The target is a metal-sensitive transcriptional repressor from Thermosporothrix, possibly a single domain of it.

Target sequence: MKEQERYEYLRRQIRKECKRIRQLLRDGVTPEHARTIRRCNQRIAQCVLQLDQCIGRDRTDDILARIYIRLGLVNVNVRSLTPSVIAEIHE

Starting antibody Fv, numbered sequentially along each chain: VH: QVQLVQSGAEVKKPGASVKVSCRASGYTFTDYGISWVRQAPGQGLEWMGWIIPYDDDTDYSQKLQGRVTMTTDTSTNTVYMELRTLQSDDTAVYYCARLDGFGEDYPGPGSMDVWGQGTTVTVSS VL: DVVMTQSPLSLPVTLGQPASISCRSSQSLLNLNGITNLNWFQQGPGQSPRRLIYKVSNRASGVPDRFSGSGSGTDFTLKISRVEAEDVGVYYCMQNYLMLFTFGGGTKVEIK

In silico complex, binder last:
């Protein structure tokens, strides 16, 4: 029961940060936006580590892929998307 | 065979709400998304938002965020779009459209491959 | 936000002649994986829209091969090689960059 609440909280936080990244990408990436995207990715990475402990890596990867596909984010493997990847492409 | 059938025309006063239905058939309802698009008289198309019936996940256009709510009823394969606090410039034909390329099994963002017949909503004082 | 600009707004054509419609986005629509989700829709008089082209150049099922799409980055084109009477209507480009959609203003194709 507490584990289900933690799962739902972590999933919601990841989605929230991804939606923020999406909006920054659509606004046009500036060096300032790239820094913000990097911080969002760091928060996502922290949530991913906790989610791994909650449901395991394979299920976490499935959840992340679903979130990314639904938001149109092109790279479905969040673990290979370091905080700096999106910023480097737009600098 | 894939078909989206929408509810009938509505006439509303300013300040009211409208709820339009879109019933899907001919495919697995939870495998696709549904998007809503409106068209004011003599105007172009305006995207409103989408919903994924699989788990009711939604995304709305920034313009309509806070006024629109989309829901599903999987027992009847139906999506609902509710638009609140109606004004005269909300007068339009409202379309639902199926989003392909959604879900775990699709390679990326889809577009609106099948459209409903449209529902005319008129907001007049 | 991403603005889509179409030209021309009105396109009178002679039956059997080619037609060309331009669409420009306010920013690049190119994804990290090299995919561009630029779509074209057709709306006949009194009808619902239908999809013609997805991912820049792919014809949707049932769309005649006289329709073709091209372009990259911010500039896109829909071509009709030989206009037929049934092609009358309004044509819209649409971006779905990151699953938030914006339509162009439309191009009305008429037979003159």
């Amino acid at each position: 029961m507490k584990e289900q609440e933690r799962y739902e909280y972590l999933r919601r936080q990841i989605r929230k940060e991804c939606k923020r990244i999406r909006q920054l990408l659509r606004d046009g990436v500036t060096p300032e936006h790239a820094r913000t995207i990097r911080r969002c990715n760091q928060r996502i990475a922290q949530c991913v580590l906790q989610l791994d402990q909650c449901i395991g890596r394979d299920r976490t990867d499935d959840i992340l892929a679903r979130i990314y596909i639904r938001l149109g984010l092109v790279n479905v493997n969040v673990r290979s998307l370091t905080p700096s990847v999106i910023a480097e492409i737009h600098e | 065979q894939v078909q989206l059938v929408q509810s009938g025309a509505e006439v509303k006063k300013p300040g009211a709400s409208v709820k339009v239905s879109c019933r899907a058939s001919g495919y697995t309802f939870t495998d696709y998304g549904i998007s809503w698009v409106r068209q004011a008289p003599g105007q172009g198309l305006e995207w409103m938002g989408w919903i994924i019936p699989y788990d009711d996940d939604t995304d709305y256009s920034q313009k309509l965020q806070g006024r629109v709510t989309m829901t599903t009823d999987t027992s009847t394969n139906t999506v609902y779009m509710e638009l609140r606090t109606l004004q005269s410039d909300d007068t339009a034909v409202y379309y639902c459209a199926r989003l392909d390329g959604f879900g775990e099994d699709y390679p990326g963002p889809g577009s609106m491959d099948v459209w409903g017949q449209g529902t005319t909503v008129t907001v007049s004082s | 936000d991403v603005v889509m600009t179409q030209s021309p707004l009105s396109l009178p054509v002679t039956l059997g002649q080619p037609a060309s419609i331009s669409c420009r986005s306010s920013q690049s629509l190119l994804n990290l994986n090299g995919i561009t989700n630029l779509n074209w829709f057709q709306q006949g008089p009194g009808q619902s829209p239908r999809r013609l082209i997805y991912k820049v150049s792919n014809r949707a099922s049932g769309v005649p091969d006289r329709f073709s799409g091209s372009g990259s980055g911010t500039d896109f084109t829909l071509k009709i090689s030989r206009v037929e009477a049934e092609d009358v209507g309004v044509y819209y480009c649409m971006q779905n960059y990151l699953m938030l959609f914006t339509f162009g203003g439309g191009t009305k194709v008429e037979i003159k």

All structures and effects on binding described here are computed predictions, not measurements.

The first variant, heavy-chain Gly103Phe in CDR-H3, ranks about level with its parent, the starting design. Neither the glycine nor the phenylalanine holds a consistent contact with the target, so the added aromatic ring appears to find no surface to rest against. The swap is not kept.

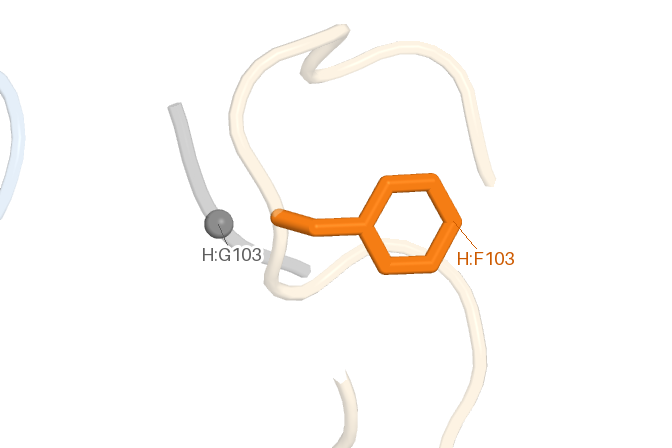
Heavy-chain Gly103Phe, with the old side chain in gray and the new one in orange; target residues, blue in the close-ups, are too distant to be drawn here. These views use one predicted model apiece and draw its polar contacts as dashes; a bond that most other predictions lack is treated as absent in the text.

Light-chain Gln95Asp, in CDR-L3, scores above the parent. The glutamine only grazes target Arg26, whereas the aspartate forms a salt bridge with it, and this charge pairing is the likely source of the gain. Other contacts shift too. The backbone hydrogen bond from heavy-chain Thr58 moves from target Arg15 to Lys19, and light-chain Asp1 gains a backbone hydrogen bond to target Asp27, although their negative charges now lie close together. Light-chain Leu32 and Met99 lose contact with target Ile89 and Arg70, respectively. This variant becomes the parent.

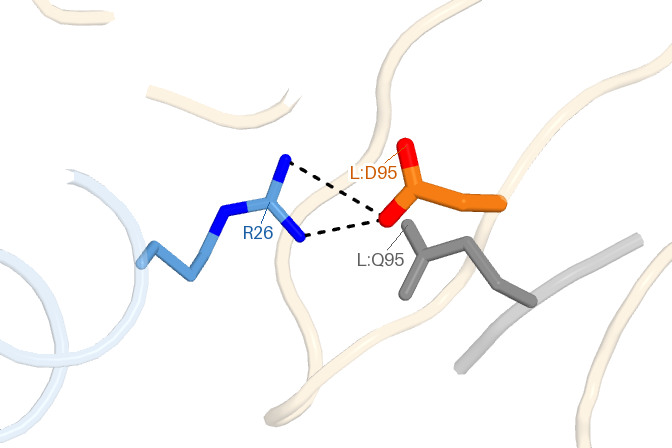
Light-chain Gln95Asp beside target Arg26.

Light-chain Tyr97Phe, also in CDR-L3, is computed to be neutral and is not carried forward. The tyrosine both lies against target Arg26 and hydrogen-bonds to it through its own backbone. Phenylalanine loses the packing but keeps the backbone bond, which suggests that neither the hydroxyl group nor that packing contributes much.

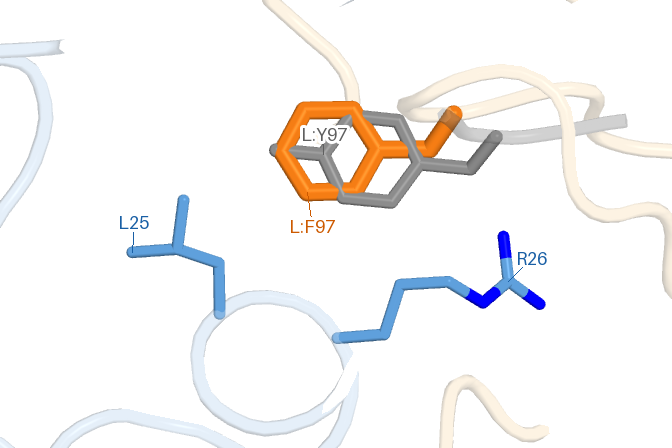
Light-chain Tyr97Phe with target Leu25 and Arg26.

In CDR-L1, light-chain Asn33Val leaves the ranking essentially unchanged. The asparagine rests against target Val74, while the valine meets the adjacent Asn75, and heavy-chain Thr58 regains its backbone hydrogen bond to target Arg15. The nonpolar side chain seems to trade one contact for another of similar value, and the parent is retained.

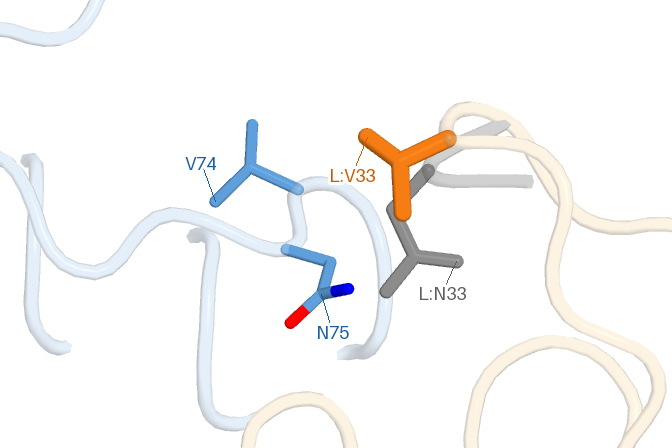
Light-chain Asn33Val near target Val74 and Asn75, with the parent superimposed on the variant's pose.

Heavy-chain Asp57Arg, in CDR-H2, ranks lower than the parent. The aspartate forms salt bridges with target Arg15 and Arg70. With arginine in its place, the binder cannot be positioned reliably on the target, so no new contacts can be assigned. The probable cause is charge reversal, which removes the attraction and puts a long, positive side chain beside positive target residues. Heavy-chain Asp57 stays.

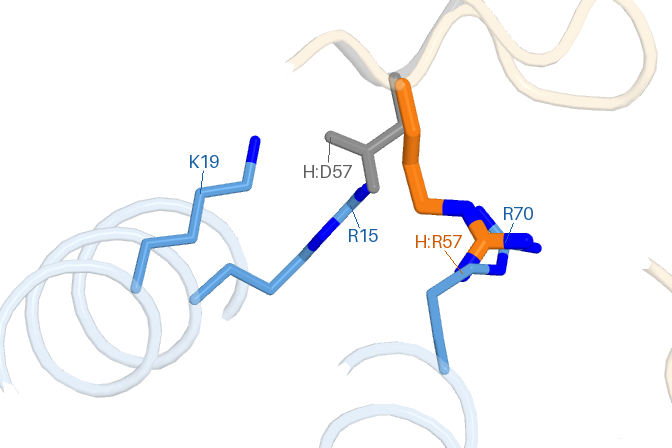
Heavy-chain Asp57Arg superimposed on the parent's pose, with target Arg15, Lys19 and Arg70.

The CDR-H3 swap heavy-chain Pro107Ala scores on a par with the parent. Proline sits against target Ile69 and Val74, and alanine keeps no lasting contact. Elsewhere, light-chain Met99 regains its contact with target Arg70, while heavy-chain Thr58 loses its backbone hydrogen bond to target Lys19. Either the proline's nonpolar contacts are worth little or the shifts offset their loss. The swap is set aside.

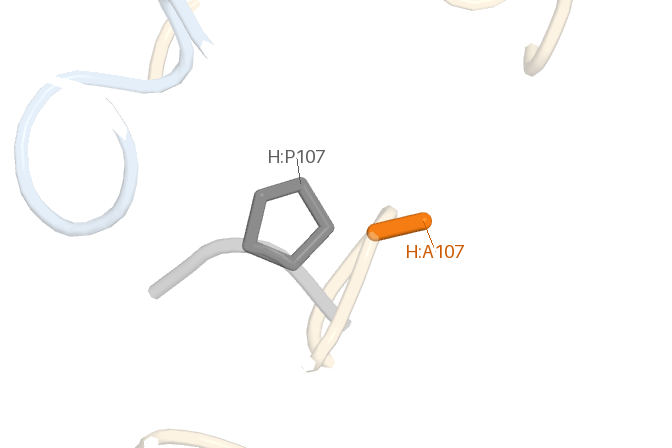
Heavy-chain Pro107Ala, with the parent overlaid on the variant's pose and no target residue near enough to draw.

Light-chain Phe101Thr, in CDR-L3, makes no appreciable difference to the ranking. The large aromatic ring and the small polar side chain each make only glancing contact with target Arg26, so the position appears peripheral to the interface. The parent keeps its phenylalanine.

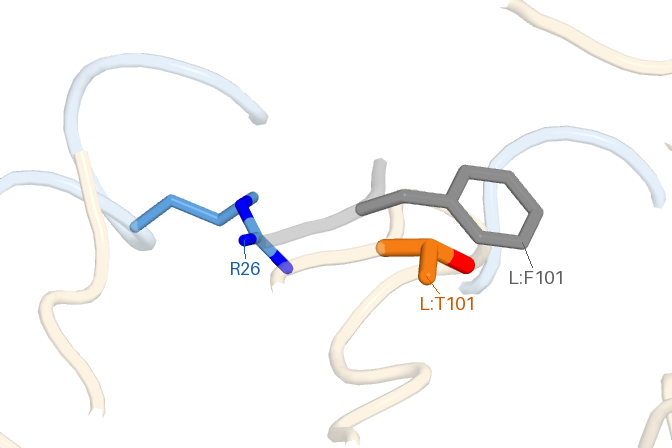
Light-chain Phe101Thr next to target Arg26.

Heavy-chain Pro107Glu ranks alongside the parent and is not adopted. Like alanine, glutamate gives up the proline's contacts with target Ile69 and Val74 and finds no stable partner, while heavy-chain Thr58 picks up a backbone hydrogen bond to target Arg15. That such different replacements are tolerated suggests the proline adds little to predicted binding, and that an acid brings no benefit without a basic residue to pair with.

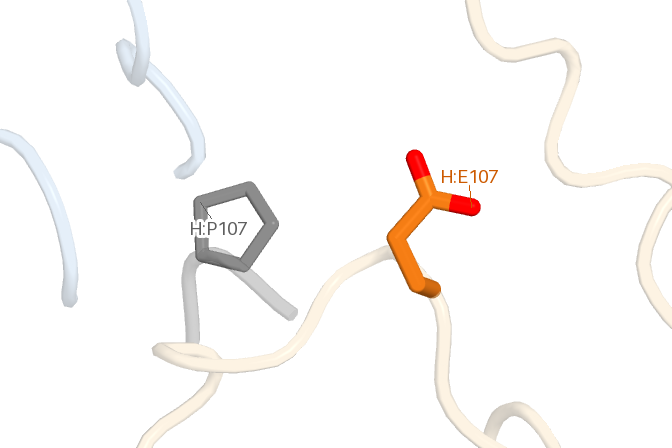
Heavy-chain Pro107Glu, with the parent overlaid on the variant's pose and no target residue within drawing range.

Light-chain Met99Asn, in CDR-L3, is computed to be favorable. Methionine lies against target Leu71; asparagine preserves that contact and adds hydrogen bonds to the backbone of target Ile69 and Arg70. These residues lie near the end of a helix, where backbone carbonyls often lack partners within the helix itself. The asparagine amide plausibly donates hydrogen bonds to them, which methionine cannot do. The swap joins light-chain Asp95 in the new parent.

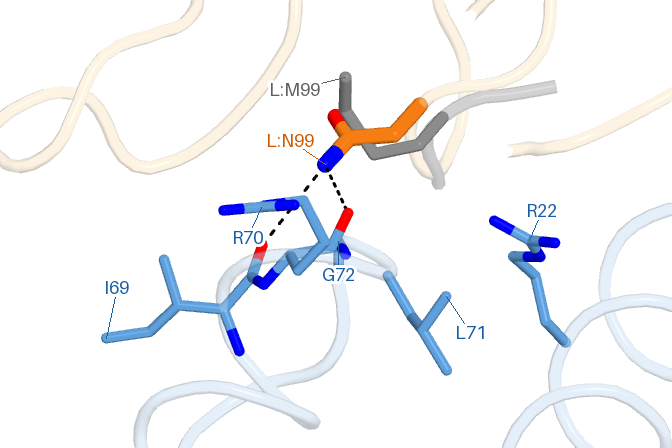
Light-chain Met99Asn among target Arg22, Ile69, Arg70, Leu71 and Gly72.

On this parent, heavy-chain Gly103Phe again scores about the same. Neither residue engages the target consistently. The variant also loses a hydrogen bond between heavy-chain Gln62 and target Gln23, as well as the contact of heavy-chain Phe102 with target Arg70, apparently at little cost. Glycine is retained.

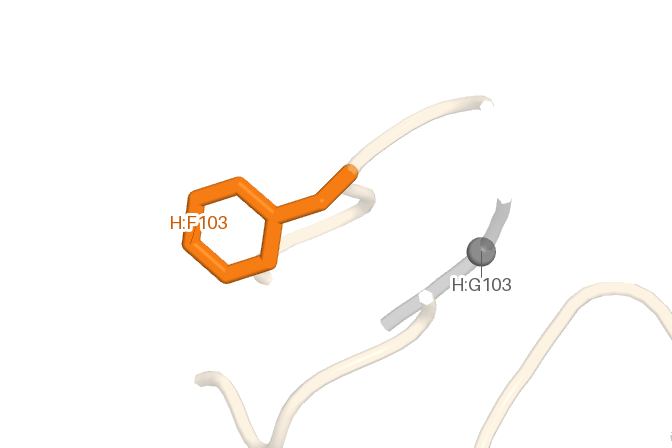
Heavy-chain Gly103Phe, with the parent superimposed on the variant's pose and no target residue close enough to show.

Light-chain Leu98His, in CDR-L3, scores below the parent. Leucine nestles against target Arg22 and Leu25, and histidine keeps these contacts while adding a hydrogen bond to the backbone of target Gly72. Heavy-chain Gln62 and Phe102 lose their contacts with target Gln23 and Arg70, but the same losses are tolerated in the preceding variant. The contacts therefore do not readily explain the decline. One possibility is that a flat, polar ring suits this partly nonpolar surface less well than leucine, which remains in the parent.

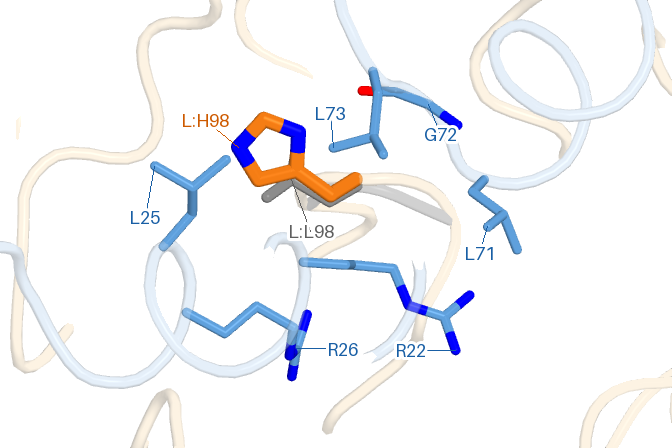
Light-chain Leu98His with target Arg22, Leu25, Arg26, Leu71, Gly72 and Leu73.

With light-chain Leu32Ile in CDR-L1, the design ranks higher. The leucine contacts target Leu73, whereas the isoleucine settles against target Asn75 and Val76 and forms a backbone-to-backbone hydrogen bond with that asparagine. Because the side chains are isomers of similar hydrophobicity, shape is the likely explanation: branching next to the backbone may favor a loop conformation that lets the main chains pair. This variant takes over as the parent.

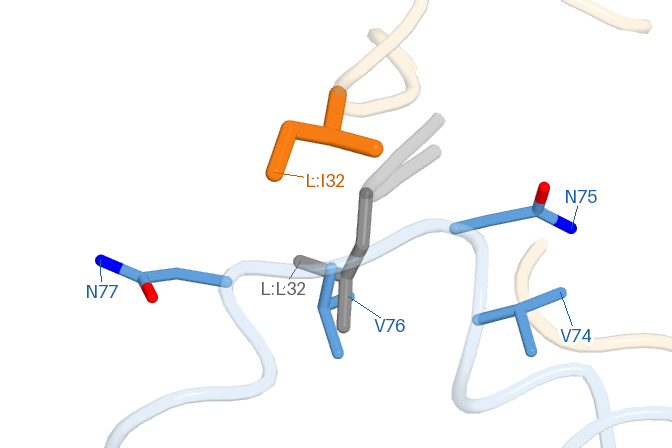
Light-chain Leu32Ile near target Val74, Asn75, Val76 and Asn77, with the preceding parent overlaid on the variant's pose.

Heavy-chain Gly103Phe, repeated in this background, is computed to be neutral. Glycine still has no persistent contact, and the phenylalanine now just brushes target Arg70. An aromatic ring can stack favorably on arginine, but this approach seems too marginal to matter, and the swap is dropped.

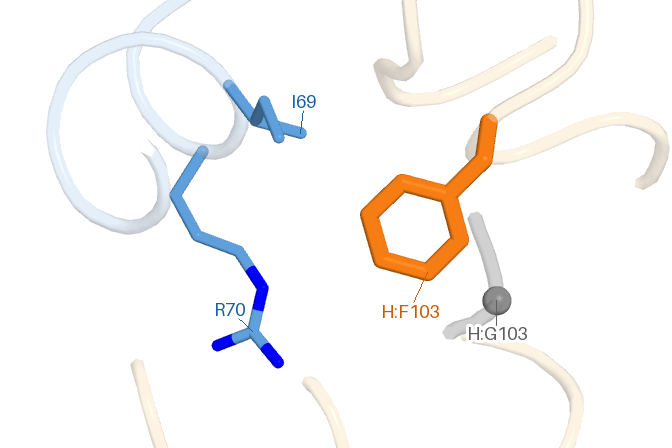
Heavy-chain Gly103Phe near target Ile69 and Arg70, with the parent superimposed on the variant's pose.

Light-chain Phe101Asn ranks about even with the parent, which stays as it is. Asparagine, like phenylalanine, only skims target Arg26. Together with the threonine variant, this suggests that the modelled interface is insensitive to both size and polarity at this position.

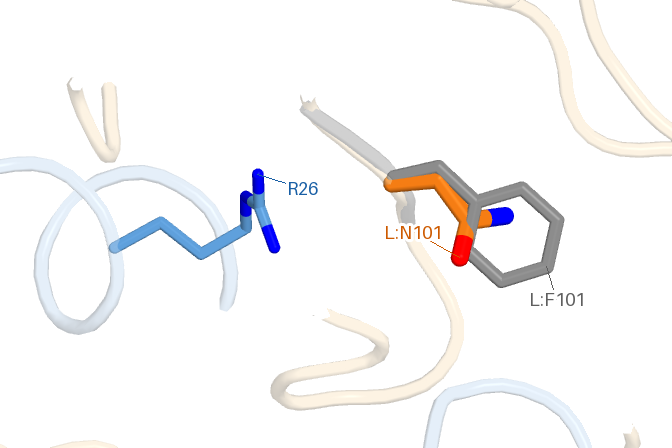
Light-chain Phe101Asn beside target Arg26.

Heavy-chain Tyr106Lys, in CDR-H3, scores neither clearly above nor below the parent. Neither side chain maintains contact with the target. The added positive charge is probably tolerated because it stays clear of the target's arginines, unlike the one at heavy-chain position 57. The tyrosine is kept.

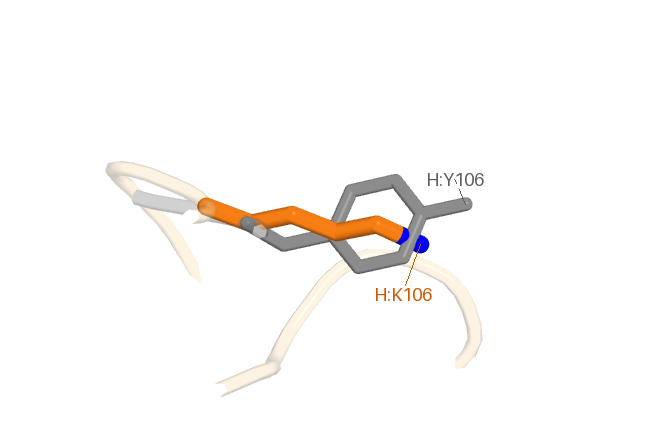
Heavy-chain Tyr106Lys, with no target residue near enough to be drawn.

Heavy-chain Asp57Arg, made on the current parent, ranks far lower. Here the aspartate lies against target Arg70 in addition to forming salt bridges with it and with target Arg15. The arginine variant once more yields no dependable binding geometry and is discarded. A decline in both backgrounds supports the inference that this basic patch favors an acidic partner and repels a positive one.

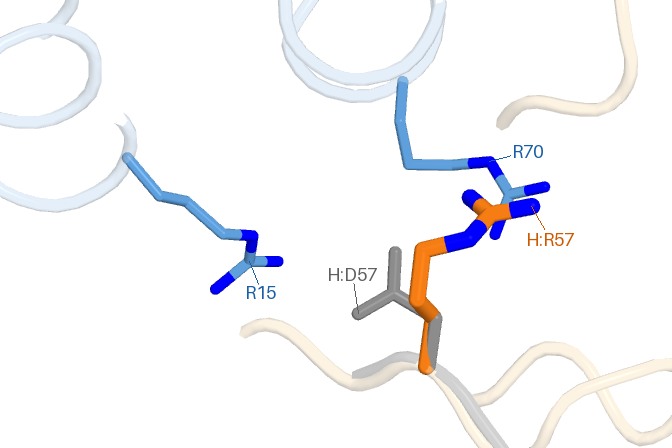
Heavy-chain Asp57Arg overlaid on the parent's pose, with target Arg15 and Arg70.

Light-chain Asn99Glu is computed to be strongly unfavorable. Glutamate retains the asparagine's packing against target Leu71 and Gly72 but loses its hydrogen bonds to the backbone of target Ile69 and Arg70. A backbone hydrogen bond gained between heavy-chain Thr58 and target Lys19 does not compensate. Like the original methionine, a charged glutamate side chain has no hydrogen-bond donor, and its carboxylate may also be repelled by the carbonyl oxygens. The results at this position are consistent with a preference for a short, neutral donor, and asparagine stays.

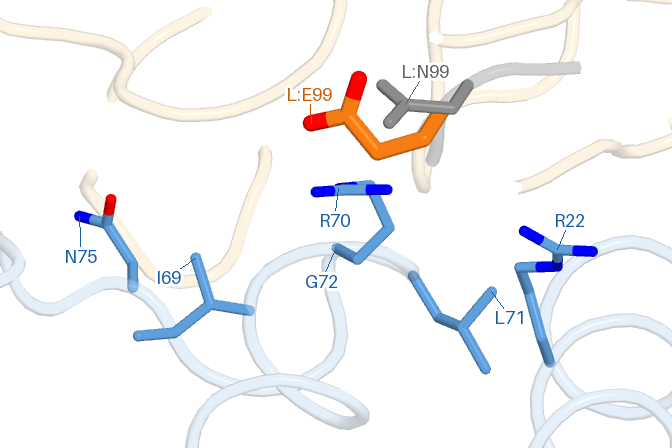
Light-chain Asn99Glu among target Arg22, Ile69, Arg70, Leu71, Gly72 and Asn75.

Heavy-chain Trp50Val, in CDR-H2, scores about level with the parent. The tryptophan rests against target Arg70, while the smaller valine has no sustained contact, and heavy-chain Thr58 gains a backbone hydrogen bond to target Lys19. The ring appears dispensable, perhaps because heavy-chain Asp55 and Asp57 still hold that arginine through salt bridges. The swap is not taken up.

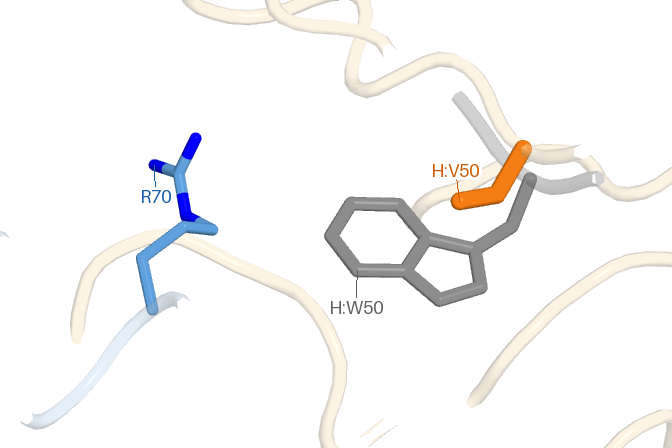
Heavy-chain Trp50Val next to target Arg70.

The best design overall carries light-chain Leu32Ile, Gln95Asp and Met99Asn, with the heavy chain unchanged. It ranks far higher than the starting design, and its interface is predicted with moderate confidence.

Final sequence: VH: QVQLVQSGAEVKKPGASVKVSCRASGYTFTDYGISWVRQAPGQGLEWMGWIIPYDDDTDYSQKLQGRVTMTTDTSTNTVYMELRTLQSDDTAVYYCARLDGFGEDYPGPGSMDVWGQGTTVTVSS VL: DVVMTQSPLSLPVTLGQPASISCRSSQSLLNINGITNLNWFQQGPGQSPRRLIYKVSNRASGVPDRFSGSGSGTDFTLKISRVEAEDVGVYYCMDNYLNLFTFGGGTKVEIK

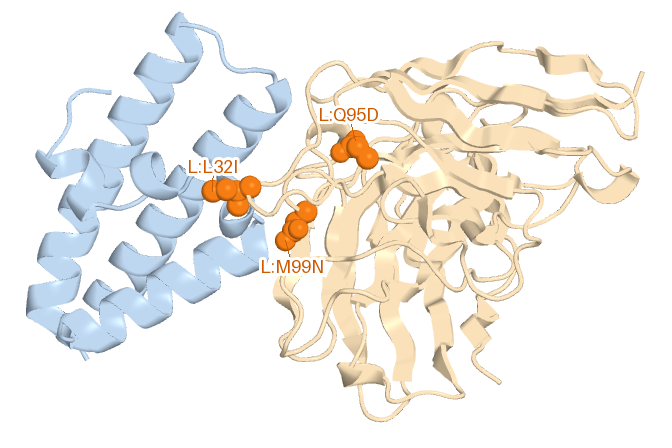
The whole final complex, with the target in pale blue, the binder in pale orange and the side chains that differ from the start as orange spheres.

Against this target, the predictions favor acidic side chains placed directly opposite its basic residues. Light-chain Asp95 pairs with target Arg26, and heavy-chain Asp57 with target Arg15 and Arg70. Heavy-chain Asp55 also bridges to target Arg70, heavy-chain Asp59 to target Lys19 and Arg22, and light-chain Asp1 to target Arg26, although no variant tests these. The backbones of light-chain Val2, Tyr97 and Leu100 further enclose target Arg26 with hydrogen bonds.

The predictions also favor a close fit to the target segment from Ile69 to Val76, including its backbone. Light-chain position 99 does best with a short, neutral hydrogen-bond donor, asparagine, and light-chain position 32 with the beta-branched, nonpolar isoleucine. At light-chain position 98, an aliphatic leucine is preferred against target Arg22, Leu25 and Val76.

The changes to avoid, on these predictions, are a positive charge at heavy-chain position 57, an acid at light-chain position 99 and a polar ring at light-chain position 98, even one that adds a hydrogen bond. The swaps tried at heavy-chain positions 50, 103, 106 and 107 and light-chain positions 33, 97 and 101 make little difference. Predicted binding appears to rest mainly on charge pairing by CDR-H2 and CDR-L3, and on light-chain residues that meet the target's backbone.